Engineer: The target is a DUF177 domain-containing protein from Chloroflexota: MMKLSRLRFNFGFLLEADYGTSRRIELDYPSIQLSDDVTLTPLQGTLTATRTTEGIYIQGRLESSMSLDCVRCLDEAIVPLEIALDELYYYPPQVAPPGEHRVGEDGMIDLAPLVRELSLLALPIKVLCRPDCLGLCQECGANLNLGDCGCDESDIDPRLAMLESLLKNSGNAN

The starting nanobody, numbered sequentially along its chain, is: QVQLVESGGGLVQVGGSLRLSCVVSGSNFSRYAVGWYRQAPGKRREMVADIFVRGFTDYAGSVKGRFTISRDNAKKTSYLQMNNVKPEDTGVYYCRLSEGGGYWGQGTQVTVSS

In silico complex, binder last:
Amino acid sequence: MMKLSRLRFNFGFLLEADYGTSRRIELDYPSIQLSDDVTLTPLQGTLTATRTTEGIYIQGRLESSMSLDCVRCLDEAIVPLEIALDELYYYPPQVAPPGEHRVGEDGMIDLAPLVRELSLLALPIKVLCRPDCLGLCQECGANLNLGDCGCDESDIDPRLAMLESLLKNSGNAN
Amino acid sequence: QVQLVESGGGLVQVGGSLRLSCVVSGSNFSRYAVGWYRQAPGKRREMVADIFVRGFTDYAGSVKGRFTISRDNAKKTSYLQMNNVKPEDTGVYYCRLSEGGGYWGQGTQVTVSS
Repeated sequence: MMKLSRLRFNFGFLLEADYGTSRRIELDYPSIQLSDDVTLTPLQGTLTATRTTEGIYIQGRLESSMSLDCVRCLDEAIVPLEIALDELYYYPPQVAPPGEHRVGEDGMIDLAPLVRELSLLALPIKVLCRPDCLGLCQECGANLNLGDCGCDESDIDPRLAMLESLLKNSGNAN
Repeated sequence: QVQLVESGGGLVQVGGSLRLSCVVSGSNFSRYAVGWYRQAPGKRREMVADIFVRGFTDYAGSVKGRFTISRDNAKKTSYLQMNNVKPEDTGVYYCRLSEGGGYWGQGTQVTVSS
């Protein structure tokens, strides 16, 4: 059983329409999962589908964000995204050049793969919870954005602390 | 508000050339496709040419090779260069911006005479 995409749309009516005919598609999802690795929260905006002589042209801008792990402190980073679609989906699918998008023979277009790809391409190389993130302490792993963990200087190794205690007790034997 | 104003129409001899202009105001022009349409007397309005945001162009078969659509985002203007015009090119030419549900200009008359 195939999973049904929430971004799969029927454009059969456009394939029978005069060239230049267009239809607006309003997207307003509070949250939408496109794949195991991409969830967009929210996904909002307007797309326009236009019948061309070679297929259907999809154009528009969507606003979104993703929740990802900060690369420095591992806390949540909310990454805002603007997703610009500007792609021709060829019809009939047999005339599409290799690697190009195509309209299904049934008139359907699933926009999820394209939106996923564009979302991932829009991500910064370093995902940070804030521009000035202090990261984690190298000694104890504490999140330095929440305060000083006290690891400025070397503390006594616990094994050495045990030895110090033993030496202190035996010194008192005299 | 979005407004489109076409200009450049007029009388042109068969085989001649004419350039139409469409100036757009009240819009973030560079974000939207622009199209040219025409309507001859007693006929339905038909697409002549479209130009999309990345510069992809699409032409009706009857004008392909003779007409060229272009855009200048800095001037918020689209142009339709009409070469080797034919009597069947006679009609009112309209500019359309894909913003919203579509905005149209008032049209400009093109008349091809022999």

Analyst: All structures and binding effects here come from computation, not from measurement.

Engineer: What does G100H do in the binder's CDR3?

Analyst: Predicted affinity falls sharply. Gly100 only grazes the target's Arg24, and with histidine there the complex has no reliable pose. That faint contact hardly explains the loss, though the loop may need glycine's small size or backbone freedom. The starting design remains the reference.

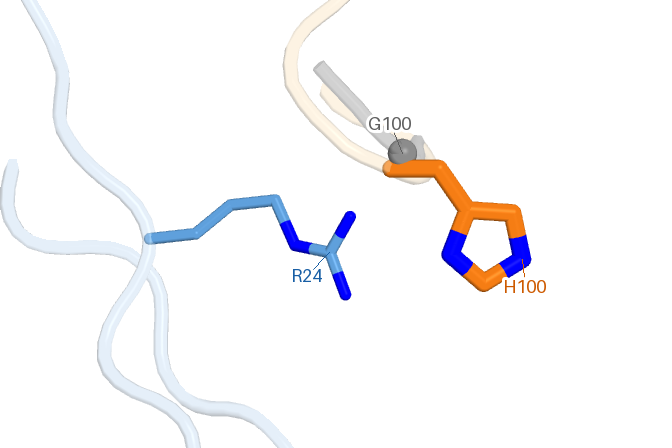
G100H beside the target's Arg24, with the old side chain gray, the new one orange and target residues blue. Throughout, dashed lines are the polar contacts of just the one model drawn; the discussion ignores those that don't recur across predictions.

Engineer: And R96T, in the same loop?

Analyst: It is predicted to be strongly deleterious. The binder's Arg96 hydrogen-bonds to Ser22 on a target strand, whereas the mutant cannot be placed with confidence. Threonine can form hydrogen bonds too, but it is probably too short to span this gap.

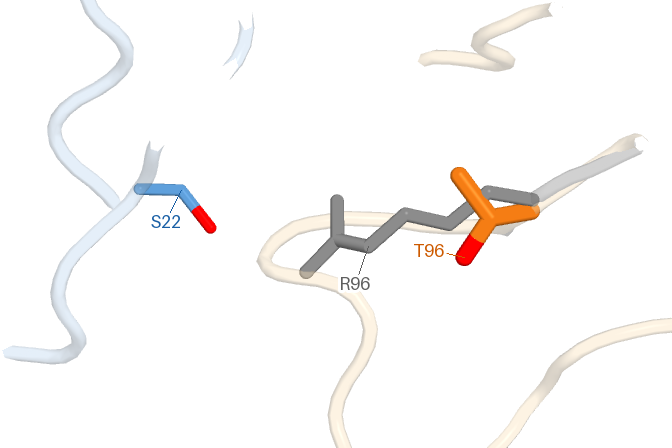
R96T overlaid on the reference pose, with the target's Ser22.

Engineer: How does F52I fare in CDR2?

Analyst: There is a large fall in predicted affinity. The binder's Phe52 rests against the target's Thr50, Thr52 and Tyr57, and isoleucine leaves the binding mode uncertain. Both side chains are hydrophobic, so the flat ring may be what fits this patch.

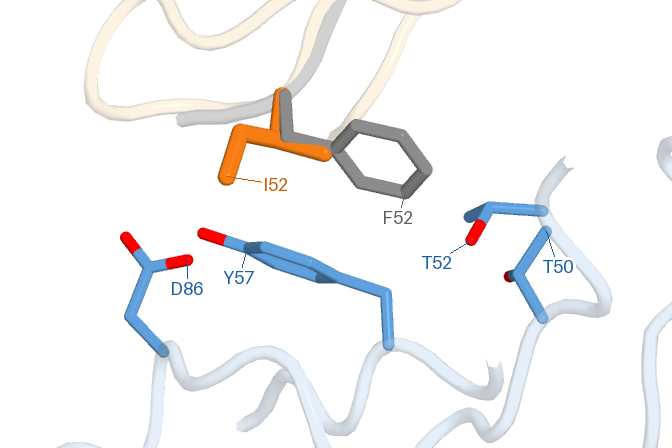
F52I superimposed on the reference pose, near the target's Thr50, Thr52, Tyr57 and Asp86.

Engineer: What about Y32R in CDR1?

Analyst: This substitution is predicted to be highly deleterious. The binder's Tyr32 makes only marginal contact with the target's Gln59, yet the arginine mutant has no convincing pose. The contacts don't account for this. The ring might support the binder's own loops, or the added positive charge might be unwelcome.

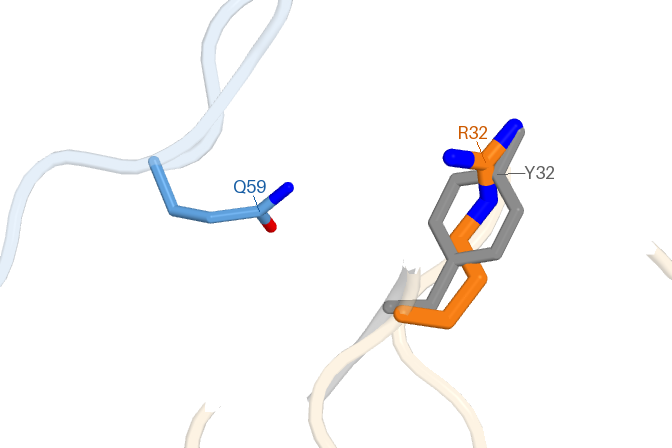
Y32R laid over the reference pose, with the target's Gln59.

Engineer: What happens with F56I in CDR2?

Analyst: Predicted affinity falls steeply. The binder's Phe56 lies against Tyr57 and Leu88, a hydrophobic patch on the target's strands. No dependable arrangement emerges with isoleucine, whose smaller, branched side chain presumably cannot cover that patch as the ring does.

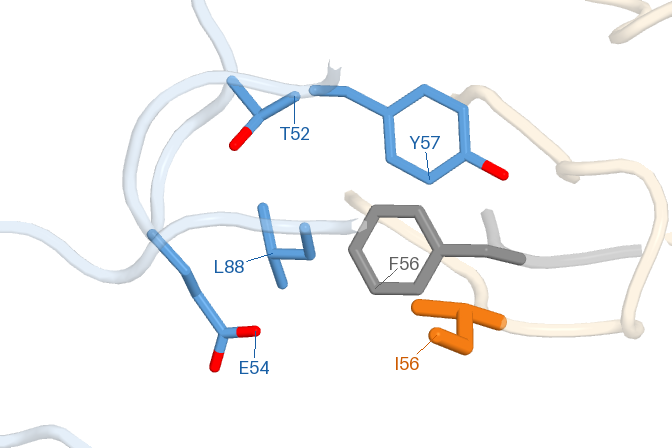
F56I with the target's Thr52, Glu54, Tyr57 and Leu88.

Engineer: And F52V?

Analyst: Valine is also predicted to be strongly deleterious. The binder no longer docks convincingly, so nothing can be seen to replace the ring's packing against the target's Thr50, Thr52 and Tyr57. Like isoleucine, valine branches close to the backbone and offers no flat face, which may explain their shared result.

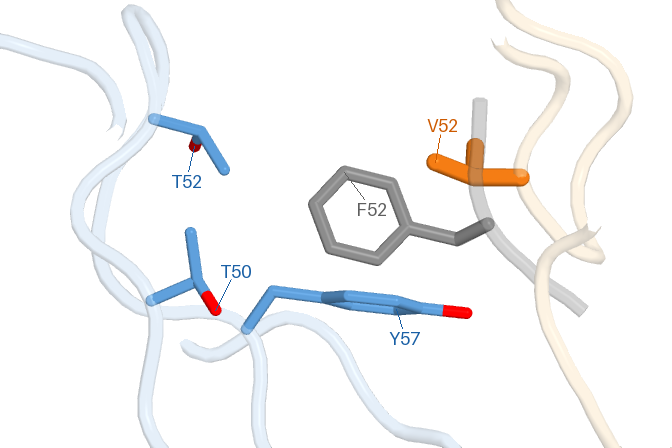
F52V beside the target's Thr50, Thr52 and Tyr57.

Engineer: What does V53T do, next door in CDR2?

Analyst: Predicted affinity rises. The binder's Val53 simply packs against the target's Gln59. Threonine keeps that contact and adds hydrogen bonds to the target's Gln59 and Asp86. It has nearly valine's shape, with a hydroxyl in place of one methyl, so it likely satisfies these polar neighbours without disturbing the fit. This mutant becomes the reference.

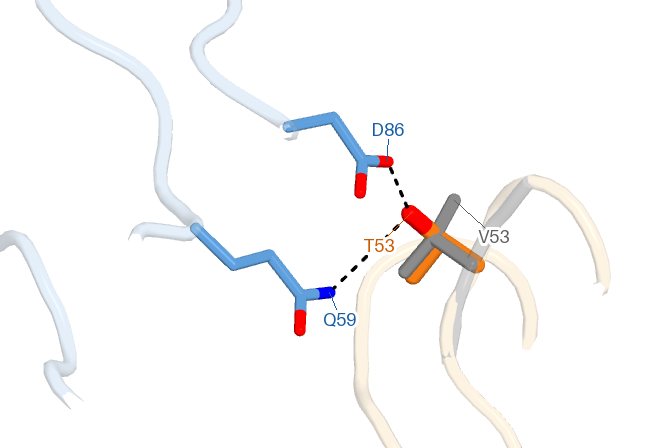
V53T with the target's Gln59 and Asp86.

Engineer: How about D58P, further along CDR2?

Analyst: It brings a large fall in predicted affinity. The binder's Asp58 sits against Thr52 and Thr53 in a target loop, hydrogen-bonding to both the backbone and the side chain of that Thr53. With proline, the pose is unresolved. Its side chain cannot make those bonds, and its rigid ring may also strain the binder's backbone.

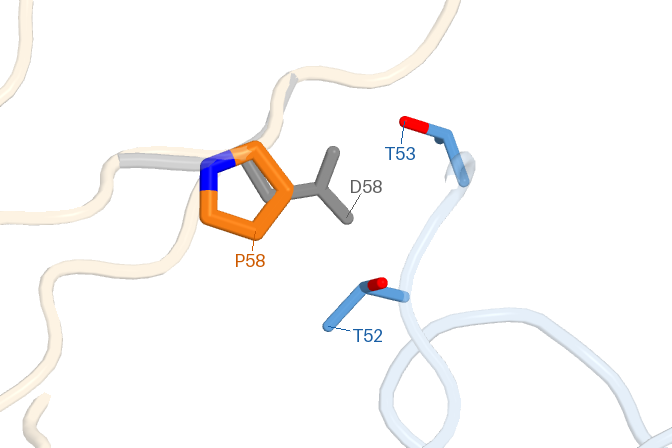
D58P overlaid on the reference pose, with the target's Thr52 and Thr53.

Engineer: What does F52L give?

Analyst: Leucine is predicted to be severely deleterious. The binder adopts a different pose, in which Leu52 meets the target's Gly12 and Glu16 instead of Thr50, Thr52 and Tyr57. Leucine branches further out than isoleucine or valine, yet none of them holds the original arrangement. The common factor appears to be the missing aromatic ring.

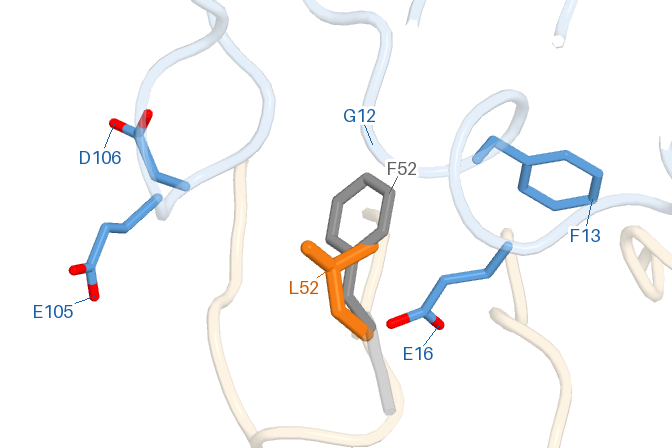
F52L with the reference binder laid onto the mutant's pose, showing the target's Gly12, Phe13, Glu16, Glu105 and Asp106.

Engineer: And D58T?

Analyst: Predicted affinity falls a long way. The aspartate's hydrogen bonds to the target's Thr53 give way to a complex with no trustworthy geometry. Together with the proline result, this suggests that the target loop needs the carboxylate's reach and hydrogen-bond acceptors, and that a hydroxyl is not enough.

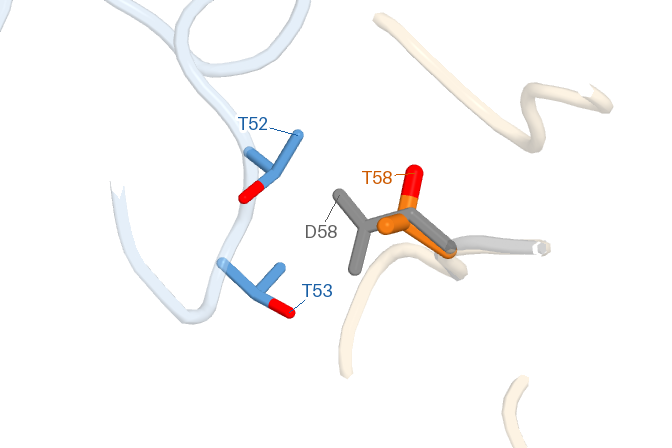
D58T superimposed on the reference pose, beside the target's Thr52 and Thr53.

Engineer: What is the effect of F56W?

Analyst: It is predicted to be strongly deleterious. Phenylalanine fits against the target's Tyr57 and Leu88, but the tryptophan mutant finds no well-defined placement. An aromatic side chain alone therefore seems insufficient. Since isoleucine also does poorly, the site probably selects for a particular size and shape.

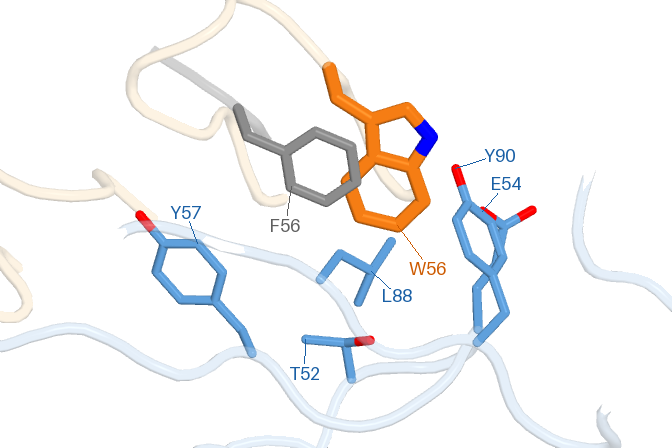
F56W among the target's Thr52, Glu54, Tyr57, Leu88 and Tyr90.

Engineer: What about S98F in CDR3?

Analyst: This one is predicted to be beneficial. The binder's Ser98 scarcely reaches the target's Thr48, while phenylalanine packs against the target's Thr50, plausibly covering surface that serine leaves open. Contacts also shift around the target's Gly20. The binder's framework Tyr37 trades its hydrogen bond to that backbone for packing, and the binder's Arg96 gains a hydrogen bond to it. The gain may reflect both the ring and this rearrangement. The reference now carries V53T+S98F.

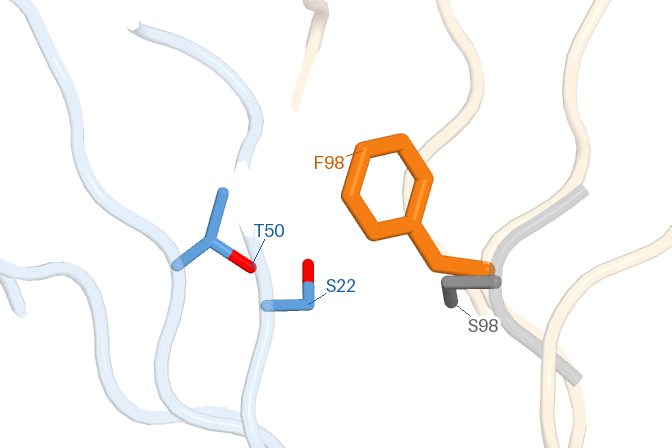
S98F with the target's Ser22 and Thr50.

Engineer: How does R54L fare in CDR2?

Analyst: Predicted affinity falls heavily. The binder's Arg54 forms a salt bridge with the target's Glu87, packs against the target's Asp86, and shares backbone hydrogen bonds with that aspartate. The leucine mutant has no credible pose. It could in principle keep the backbone bonds, so the likelier problem is replacing a long, positive side chain with a hydrophobic one beside two acids.

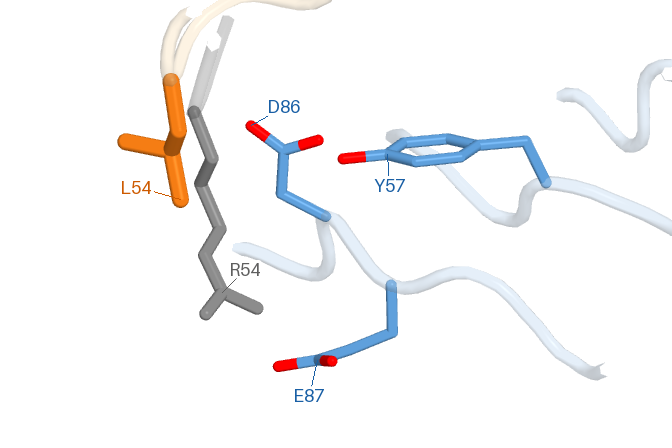
R54L laid over the reference pose, with the target's Tyr57, Asp86 and Glu87.

Engineer: And Y59L, at the end of CDR2?

Analyst: It is predicted to be neutral. Tyrosine and leucine alike only brush the target's Thr53, so this binder position seems to contribute little to the interface. The reference keeps its tyrosine.

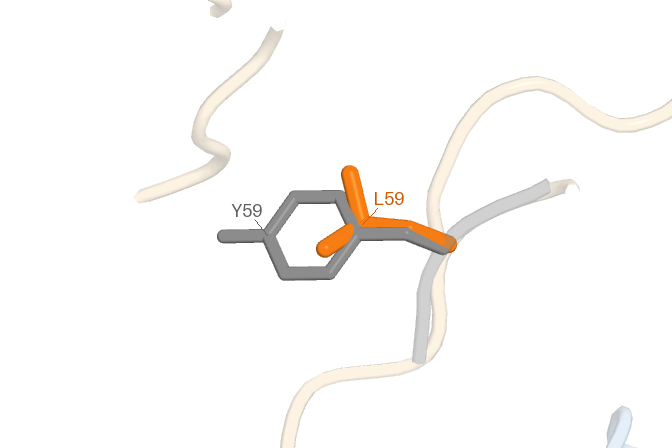
Y59L, with no target residue near enough to be drawn.

Engineer: What does F56G do?

Analyst: The result is a steep fall in predicted affinity. Glycine removes the side chain that lies against the target's Tyr57 and Leu88, and no clear binding mode remains. With isoleucine, tryptophan and glycine all faring badly, phenylalanine looks closely matched to this patch.

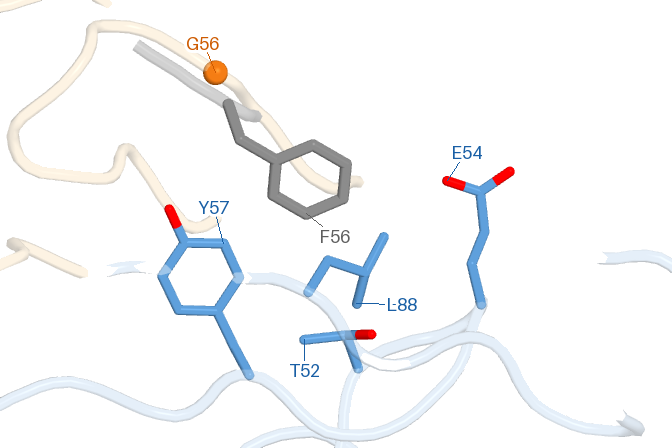
F56G overlaid on the reference pose, near the target's Thr52, Glu54, Tyr57 and Leu88.

Engineer: What happens with G101D in CDR3?

Analyst: Predicted affinity rises. The binder's Gly101 is barely in contact with the target's Arg24, whereas aspartate forms a salt bridge with it. Elsewhere, the binder's Arg54 loses a hydrogen bond to the backbone of the target's Asp86, but the new charge pair apparently outweighs that. The substitution joins the reference.

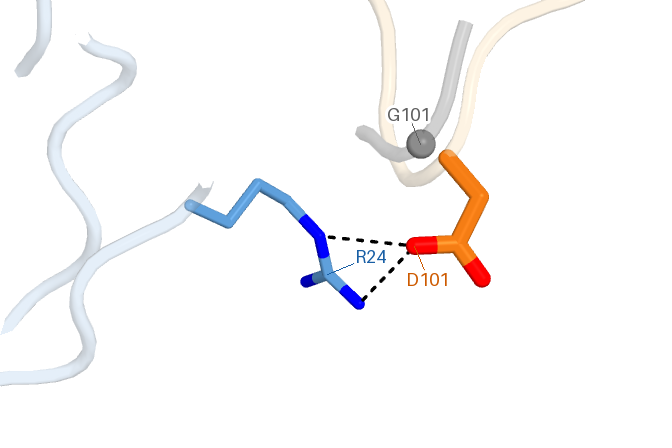
G101D beside the target's Arg24.

Engineer: Which design comes out best overall?

Analyst: The one with V53T+S98F+G101D. Its predicted affinity is far above that of the starting design, and its interface is modelled with confidence. Its sequence is: QVQLVESGGGLVQVGGSLRLSCVVSGSNFSRYAVGWYRQAPGKRREMVADIFTRGFTDYAGSVKGRFTISRDNAKKTSYLQMNNVKPEDTGVYYCRLFEGDGYWGQGTQVTVSS

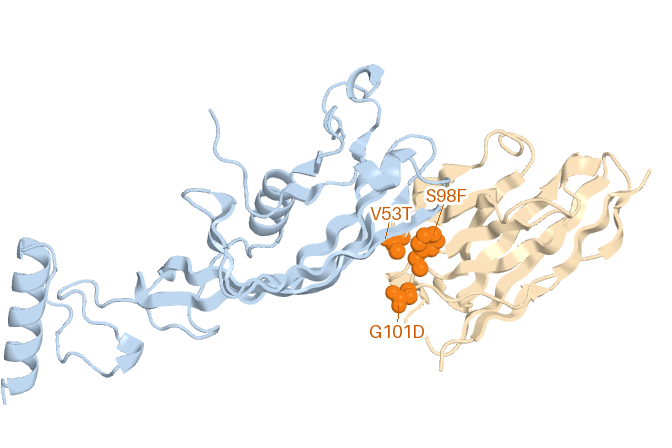
The whole final complex, with the target pale blue, the binder pale orange and the side chains that differ from the start as orange spheres.

Engineer: So what does this target want from a binder?

Analyst: The predictions favor a CDR2 that combines closely fitted rings with well-placed polar groups. Phenylalanine at binder position 52 covers the target's Thr50, Thr52 and Tyr57, and another at 56 covers its Tyr57 and Leu88. Aspartate at 58 hydrogen-bonds to the target's Thr53. Threonine at 53 bonds to the target's Asp86, although its bond to Gln59 is absent from the final model. Arginine is preferred to leucine at 54, but it ends with only a backbone hydrogen bond to Asp86, so the importance of its earlier salt bridge is uncertain.

In CDR3, they favor a long hydrogen-bond donor, Arg96, reaching the target's Gly20 and Ser22, a ring at 98 against its Thr50, and an acid at 101 facing its Arg24. The binder's Arg31, Tyr37, Arg44 and Met47 also make contact, including a salt bridge from Arg44 to the target's Asp18, but no mutant tests them.

They disfavor aliphatic residues at binder position 52, smaller or bulkier ones at 56, proline or threonine at 58, and threonine at 96. Light contact is no guarantee of tolerance either, since histidine at 100 and arginine at 32 are both predicted to be very costly. What the predictions reward is keeping the fitted rings and polar anchors while adding side chains that complement the neighbouring target residues.